# Substitutions in a minibinder against a putative pyridoxamine 5'-phosphate oxidase domain

A phenylalanine on one of the target's strands lay beneath four side chains of the binder's first helix. The target was an Acidimicrobiia protein containing a putative pyridoxamine 5'-phosphate oxidase domain, and the binder had 76 residues. Every structure and effect on binding reported here came from computation rather than experiment.

Target: MSIPVDPSQLETQLKQFGYSAFLLTVRDDETSHVAHMTFRFENDSIYCPISKSAARNIAKRSKVVVLWPPYETDGYSMIVDAECVTEGEELKVTPKSGVLHRPAAPETPNELDCGSDCAPLGA

Starting binder: DEDEEERELFRLLKGAIQALAAKGLSFDEVKSLAADVTAAFRNGNYTAKFDPEKNEYSISTPSGTIRFPAAFLDDD

The predicted pose of the binder on its target:
């Protein structure tokens, strides 16, 4: 189940989710990288300290994802698609779209390889 | 105490997400699976074990088991 989060709503959501989250970037070999970062909010963007791996990755592939785990049992994760650039000694992460996400219960239990829309009809 | 539990949760999540990322999945696939794994962890639907001989974590969820070397918990 996914509920849209407009970028203008991010500050309000951060009051619940906190400022620690996972930054997902894409390496030169097209594999993904994850870093656990602490962010600060300013002017509808979030900022974290520069990371050598993240800075290298975003130089070629600026699309990133920031992922917050749920802050309560049976709660939603927050997933933000963003653009990321280096700005001084920080990474500036500008939200483009976001969702609150909780995995749907499939009609038939299945493996981890299914997401919230993974129950193809006629399976 | 609660802060320490939260840090351990985030450490294990980082390792599990990195293991998914290492499987050669697309970025969109990693995003989707990481969101599901993160939800399962917060709900307590996992068991984590550490093998000191292999220096490896093993995390079991209802959807399966994720194994990763402890080095996946280090920052770059």
């Amino acid at each position: 189940m996914s509920i849209p989060v407009d970028p203008s709503q991010l500050e309000t959501q951060l009051k619940q989710f906190g400022y620690s989250a996972f930054l997902l970037t894409v390496r030169d070999d097209e594999t993904s990288h994850v870093a656990h970062m602490t962010f600060r909010f300013e002017n509808d963007s979030i900022y974290c300290p520069i990371s050598k791996s993240a800075a290298r990755n975003i130089a070629k592939r600026s699309k990133v994802v920031v992922l917050w785990p749920p802050y309560e049992t049976d709660g939603y994760s927050m997933i933000v698609d963003a653009e990321c650039v280096t700005e001084g000694e920080e990474l500036k992460v500008t939200p483009k779209s976001g969702v609150l996400h909780r995995p749907a219960a499939p009609e038939t239990p299945n493996e981890l390889d299914c997401g919230s829309d993974c129950a193809p009809l006629g399976a | 105490d609660e802060d320490e539990e939260e840090r351990e949760l985030f450490r294990l999540l980082k390792g599990a997400i990195q293991a998914l990322a290492a499987k050669g999945l697309s970025f969109d696939e990693v995003k989707s699976l990481a969101a599901d794994v993160t939800a399962a962890f917060r709900n307590g639907n996992y068991t984590a074990k550490f093998d000191p001989e292999k220096n490896e974590y093993s995390i079991s969820t209802p959807s399966g088991t994720i194994r990763f070397p402890a080095a996946f918990l280090d920052d770059d």

Binder helix 1 covered that phenylalanine, F22, and nearby target V34. Helix 2 ran from target L24 and V65, past I79, to the loops carrying P70 and P103.

## Trial 1: K14L + R42A + S63Q

Per the model, K14L + R42A + S63Q probably left affinity about unchanged, and the starting design remained the current lead. Binder L14 kept the lysine's packing on target F22 and V34 and added A35. A42 still touched target P70 but lost the hydrogen bond to its backbone, while loop position 63 stayed peripheral. Gains and losses may have cancelled.

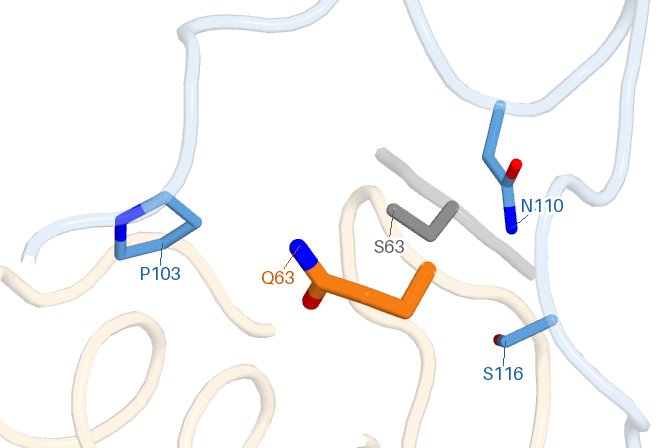
S63Q near target P103, N110 and S116, with the old binder laid onto the new pose, the old side chain gray, the new orange and target residues blue. These views use one predicted model apiece and draw its polar contacts as dashes; only those that persist from model to model count as bonds in the text.

## Trial 2: F27L

F27L, in helix 2, strongly favored predicted binding and became the current lead. Leucine retained target L24, V26, V64 and V65, exchanging T25 for K63, and binder N43 gained another hydrogen bond to target D74. The smaller side chain may have fitted this aliphatic patch better than a rigid ring.

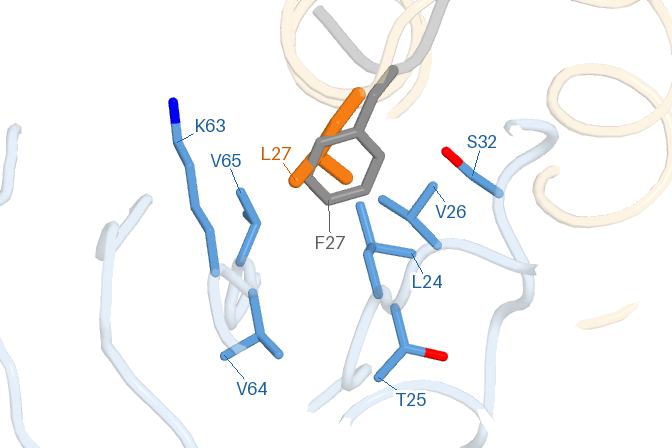
F27L among target L24, T25, V26, K63, V64 and V65.

## Trial 3: L20F + A21I + D36P

L20F + A21I + D36P rendered the binder far less potent in the prediction and was dropped. Binder A21 had rested on target S32, D36 had grazed H101 and P103, and L20 had lacked a steady partner. The variant could not be placed reliably. Proline may have disrupted helix 2, or added bulk crowded helix 1.

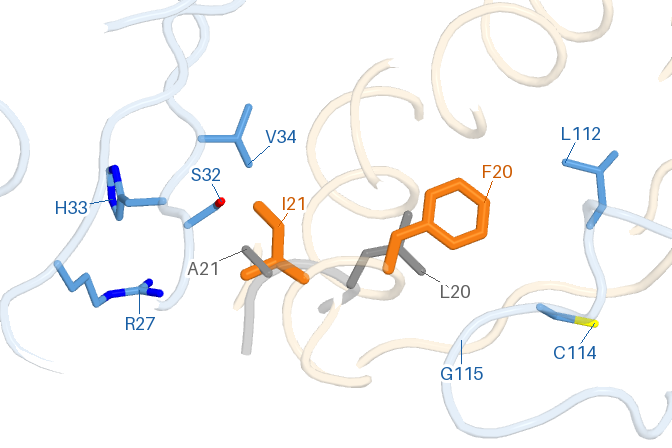
A21I and L20F with target R27, S32, H33, V34 and L112.

## Trial 4: S32Y

According to the model, S32Y probably boosted affinity, and it joined the current lead. The binder's serine in helix 2 had made no lasting contact, whereas tyrosine reached target I79 and H101. Its ring plausibly covered surface that serine was too short to reach.

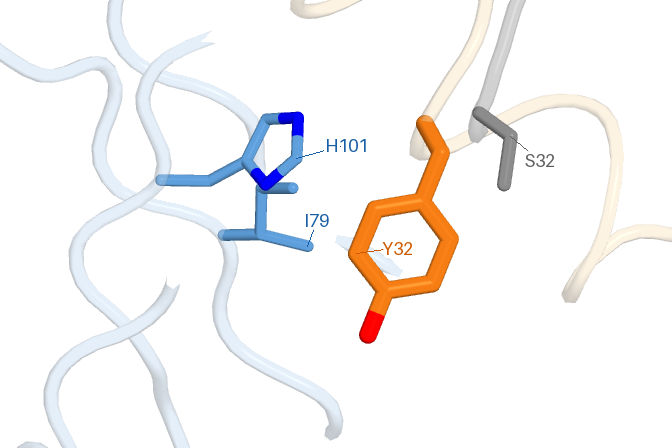
S32Y beside target I79 and H101.

## Trial 5: K31I + D75L

K31I + D75L disfavored modelled binding and was not kept. Binder I31 added target L24 and L67 to the lysine's packing on V65 and I79, but forfeited the salt bridge to D81. Tail position 75 had no steady contact either way. The charge pair may have mattered more than the extra packing, though neither substitution was isolated.

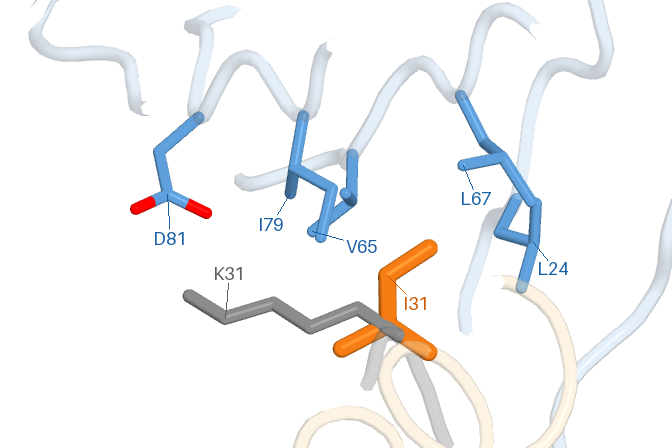
K31I with target L24, V65, L67, I79 and D81.

## Trial 6: K31Q + D76F

K31Q + D76F was predicted to make the binder much less potent, so the current lead stood. Glutamine preserved packing on target V65 and I79 without the D81 salt bridge. At the binder's end, phenylalanine gave up hydrogen bonds to target S51 and S53 and only brushed the latter. Either polar loss could have contributed.

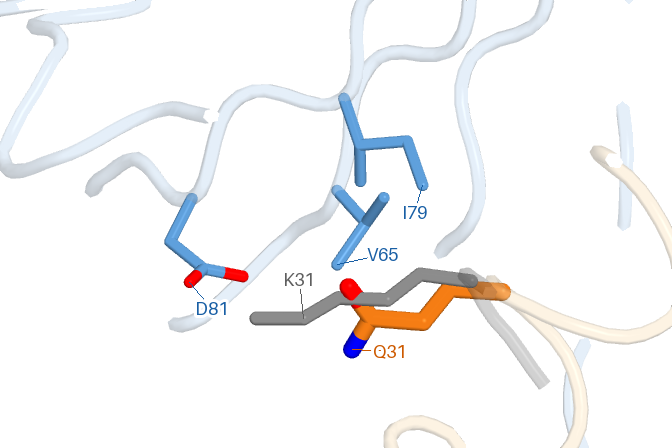
K31Q beside target V65, I79 and D81.

## Trial 7: I17L

The model indicated that I17L probably lowered affinity, and isoleucine stayed. Both isomers packed from helix 1 on target F22 and V34, but with leucine, binder A35 and T38 lost their hydrogen bonds to target S77. The different branching may have subtly altered how both helices sat.

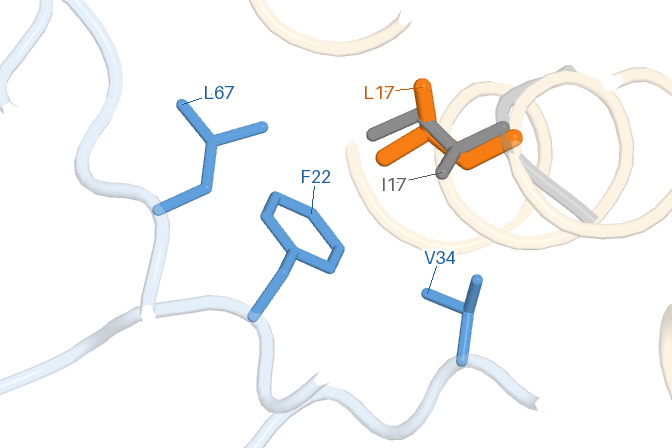
I17L with target F22, V34 and L67.

## Trial 8: V30A

V30A, within helix 2, disfavored computed binding and was discarded. Valine had lightly touched target L24 and S32, while alanine only grazed S32, and binder R42 lost its contact with target E72. Valine's bulk may have supported the surrounding packing despite its sparse contacts.

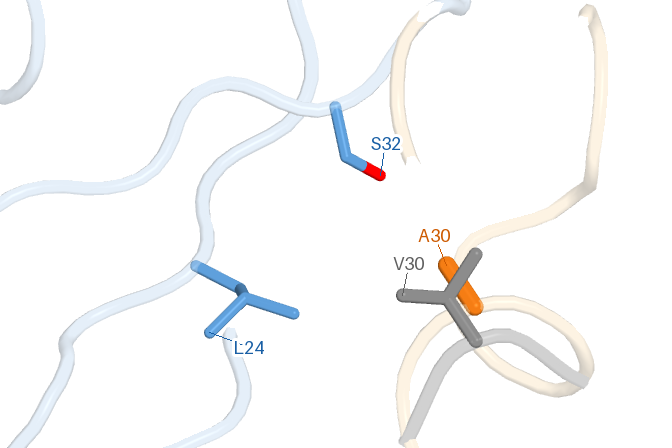
V30A near target L24 and S32.

## Trial 9: D36F

D36F left the binder far less potent in the model and was rejected. The helix 2 aspartate had hydrogen-bonded to target H101 and lain against P103. Phenylalanine kept P103 and reached L112, but that bond disappeared, as did the one from binder A35 to target S77. The pose shifted, suggesting that the ring was too bulky.

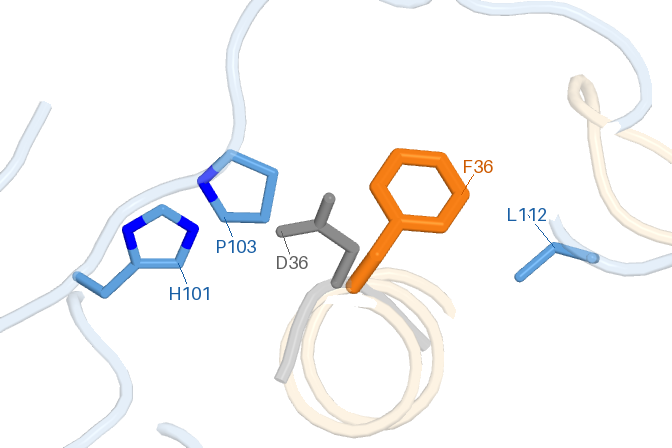
D36F with target H101, P103 and L112.

## Trial 10: Q18W + D36I + N43G

Per the model, Q18W + D36I + N43G probably lowered affinity sharply, and none was retained. All three original residues had made hydrogen bonds: binder Q18 to the target backbone at S32 and V34, D36 to target H101, and N43 to target D74. No dependable pose emerged, so new contacts and individual effects remained unknown.

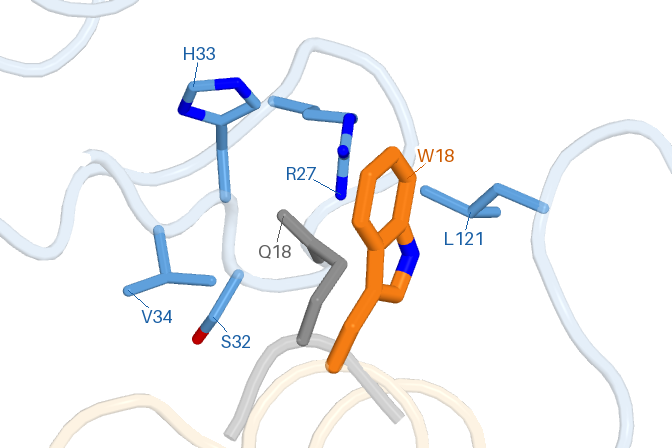
Q18W with target R27, S32, H33, V34 and L121.

## Trial 11: Q18L

Q18L, in helix 1, worked against predicted binding and was set aside. Leucine packed on target H33 and V34 but could not reproduce glutamine's hydrogen bonds to the S32 and V34 backbone. Binder N43 also lost a bond to target D74. The strand's exposed backbone apparently preferred a polar partner.

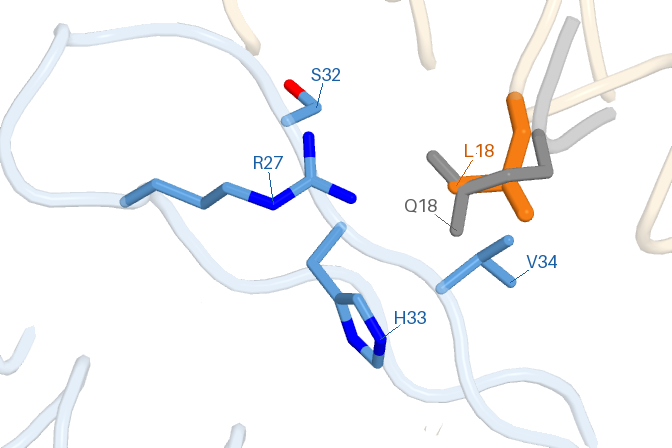
Q18L beside target R27, S32, H33 and V34.

## Trial 12: G24A + L27F + D75N

G24A + L27F + D75N greatly reduced the binder's expected potency, leaving the current lead unchanged. Loop positions 24 and 75 made glancing contacts at most. The restored phenylalanine touched target T25 and S32 instead of K63, and binder D28 lost its salt bridge to K63. Given trial 2, the reversal at position 27 was the likeliest cause.

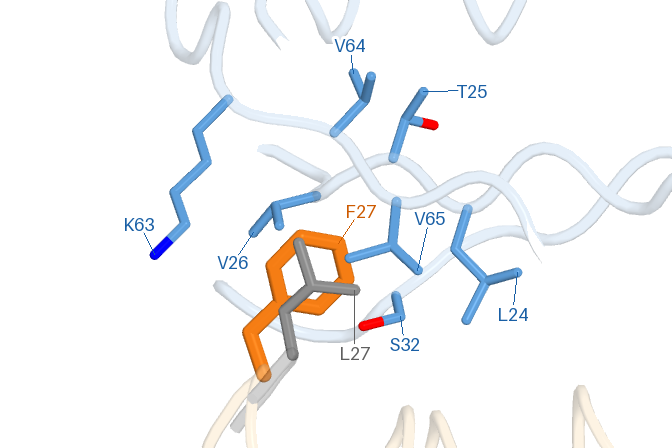
L27F among target L24, T25, V26, S32, K63 and V65.

## Trial 13: D36V

In the model, D36V probably made little difference to affinity, and aspartate was retained. Valine lost the hydrogen bond to target H101 but kept P103 and, along with binder V37 and I66, gained target L112. Compact hydrophobic packing may have offset the missing bond without the displacement seen with phenylalanine.

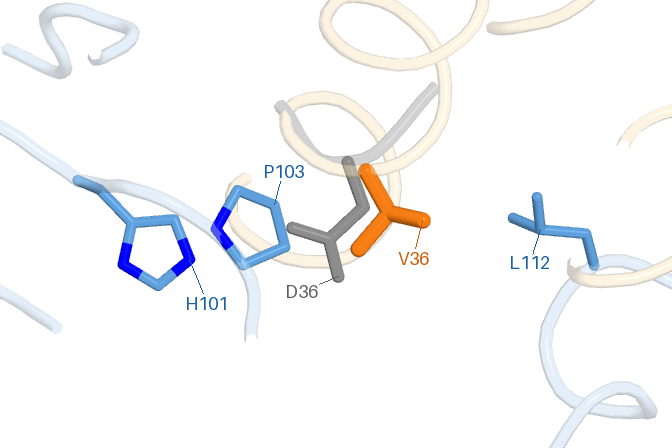
D36V beside target H101, P103 and L112.

## Trial 14: D28P

D28P, early in helix 2, had a neutral influence on predicted binding and was not adopted. Aspartate had paired with target K63 while sitting close to the negatively charged target D81. Proline made no steady contact, so losing an attraction and a repulsion together may have balanced out.

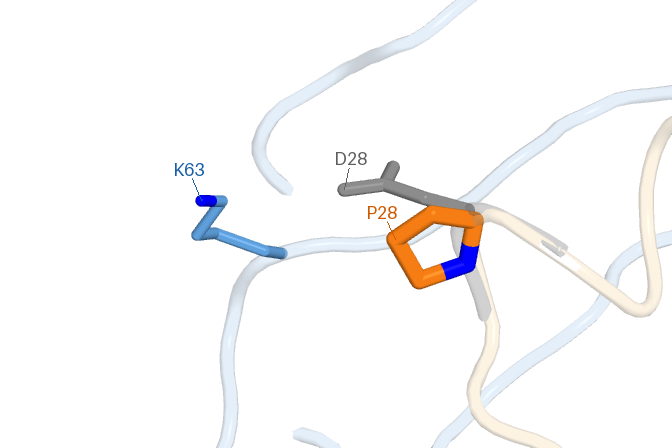
D28P near target K63.

## Trial 15: E2L + L13Q

E2L + L13Q rendered the binder more potent in the prediction, and both entered the current lead. In the opening loop, L2 reached target S20, where glutamate had lacked a partner. Q13 preserved packing on target F22, and binder T38 gained target F22 and L67. The broader packing may have helped, but neither substitution was tested alone.

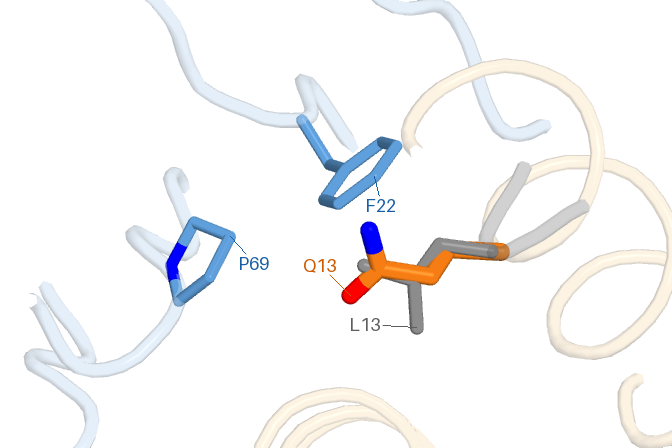
L13Q with target F22 and P69.

## Trial 16: F10K

By the model's estimate, F10K probably lowered affinity, so it was not carried forward. The helix 1 phenylalanine had covered target S20, F22, H36 and P69, whereas lysine touched only H36. Its slender chain apparently surrendered packing without supplying any compensating bond.

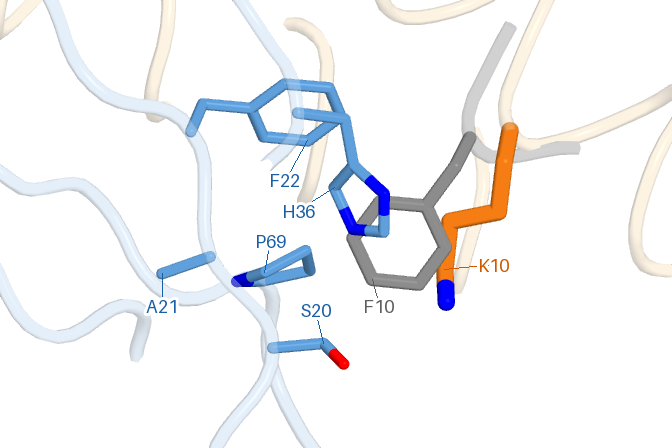
F10K with target S20, F22, H36 and P69.

## Trial 17: F10R + A70K + A71S

F10R + A70K + A71S favored modelled binding and became the current lead. Arginine kept the packing on target F22, H36 and P69 and added hydrogen bonds to H36 and the S20 backbone. Its flat guanidinium group can both stack and donate bonds, which may explain the contrast with lysine. Binder loop positions 70 and 71 made no steady target contact, although an indirect contribution could not be excluded.

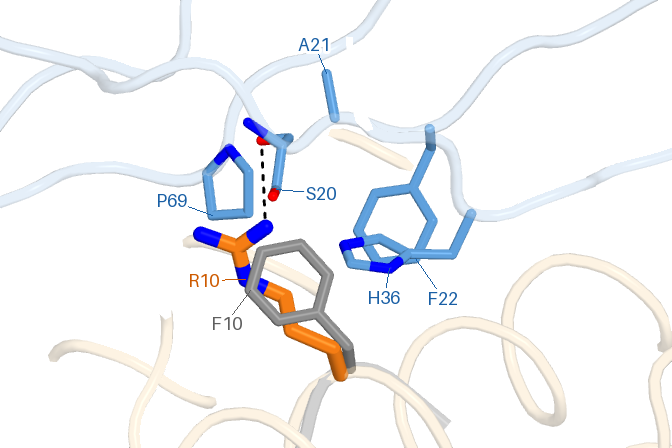
F10R among target S20, F22, H36 and P69.

## The final design

The best design carried E2L + F10R + L13Q + F27L + S32Y + A70K + A71S. It was predicted to bind far better than the start, with a confidently modelled interface.

Final binder: DLDEEERELRRLQKGAIQALAAKGLSLDEVKYLAADVTAAFRNGNYTAKFDPEKNEYSISTPSGTIRFPKSFLDDD

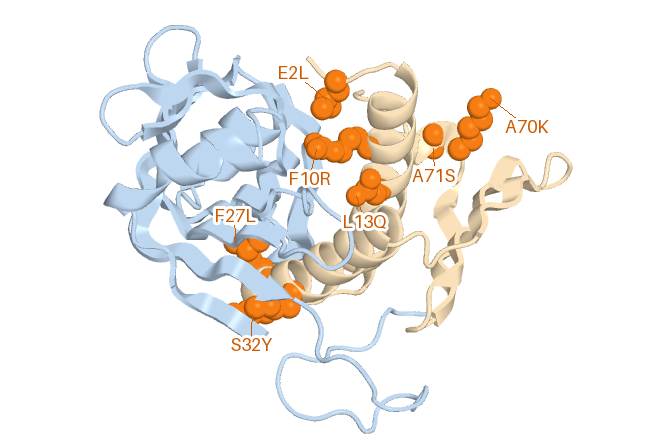
The final complex, with the target pale blue, the binder pale orange and side chains that differ from the start as orange spheres.

## What this target wants from a binder

Along helix 1, the predictions favored covering target F22 and V34 while hydrogen-bonding to the neighboring backbone. Isoleucine at binder position 17 and glutamine at 18 each outperformed leucine. Position 10 appeared to suit a side chain with a flat face, either phenylalanine or arginine, the latter tested only alongside other substitutions. Leucine at 2 and glutamine at 13 were favored as a pair.

Along helix 2, the clearest predicted gains came from leucine at 27, against target L24, V26 and V65, and tyrosine at 32, against target I79 and H101. Valine was preferred to alanine at 30. Lysine at 31 seemed worth keeping for its salt bridge to target D81, though it was never changed alone. Position 36 accepted either a compact hydrogen-bonding residue, aspartate, or a compact hydrophobic one, valine.

The predictions argued against phenylalanine at binder positions 27 and 36, lysine at 10 and, less certainly, proline in the middle of helix 2. Exchanging a hydrogen bond or salt bridge for hydrophobic contact at best broke even in the model, so the favored designs added packing while preserving most of their polar contacts.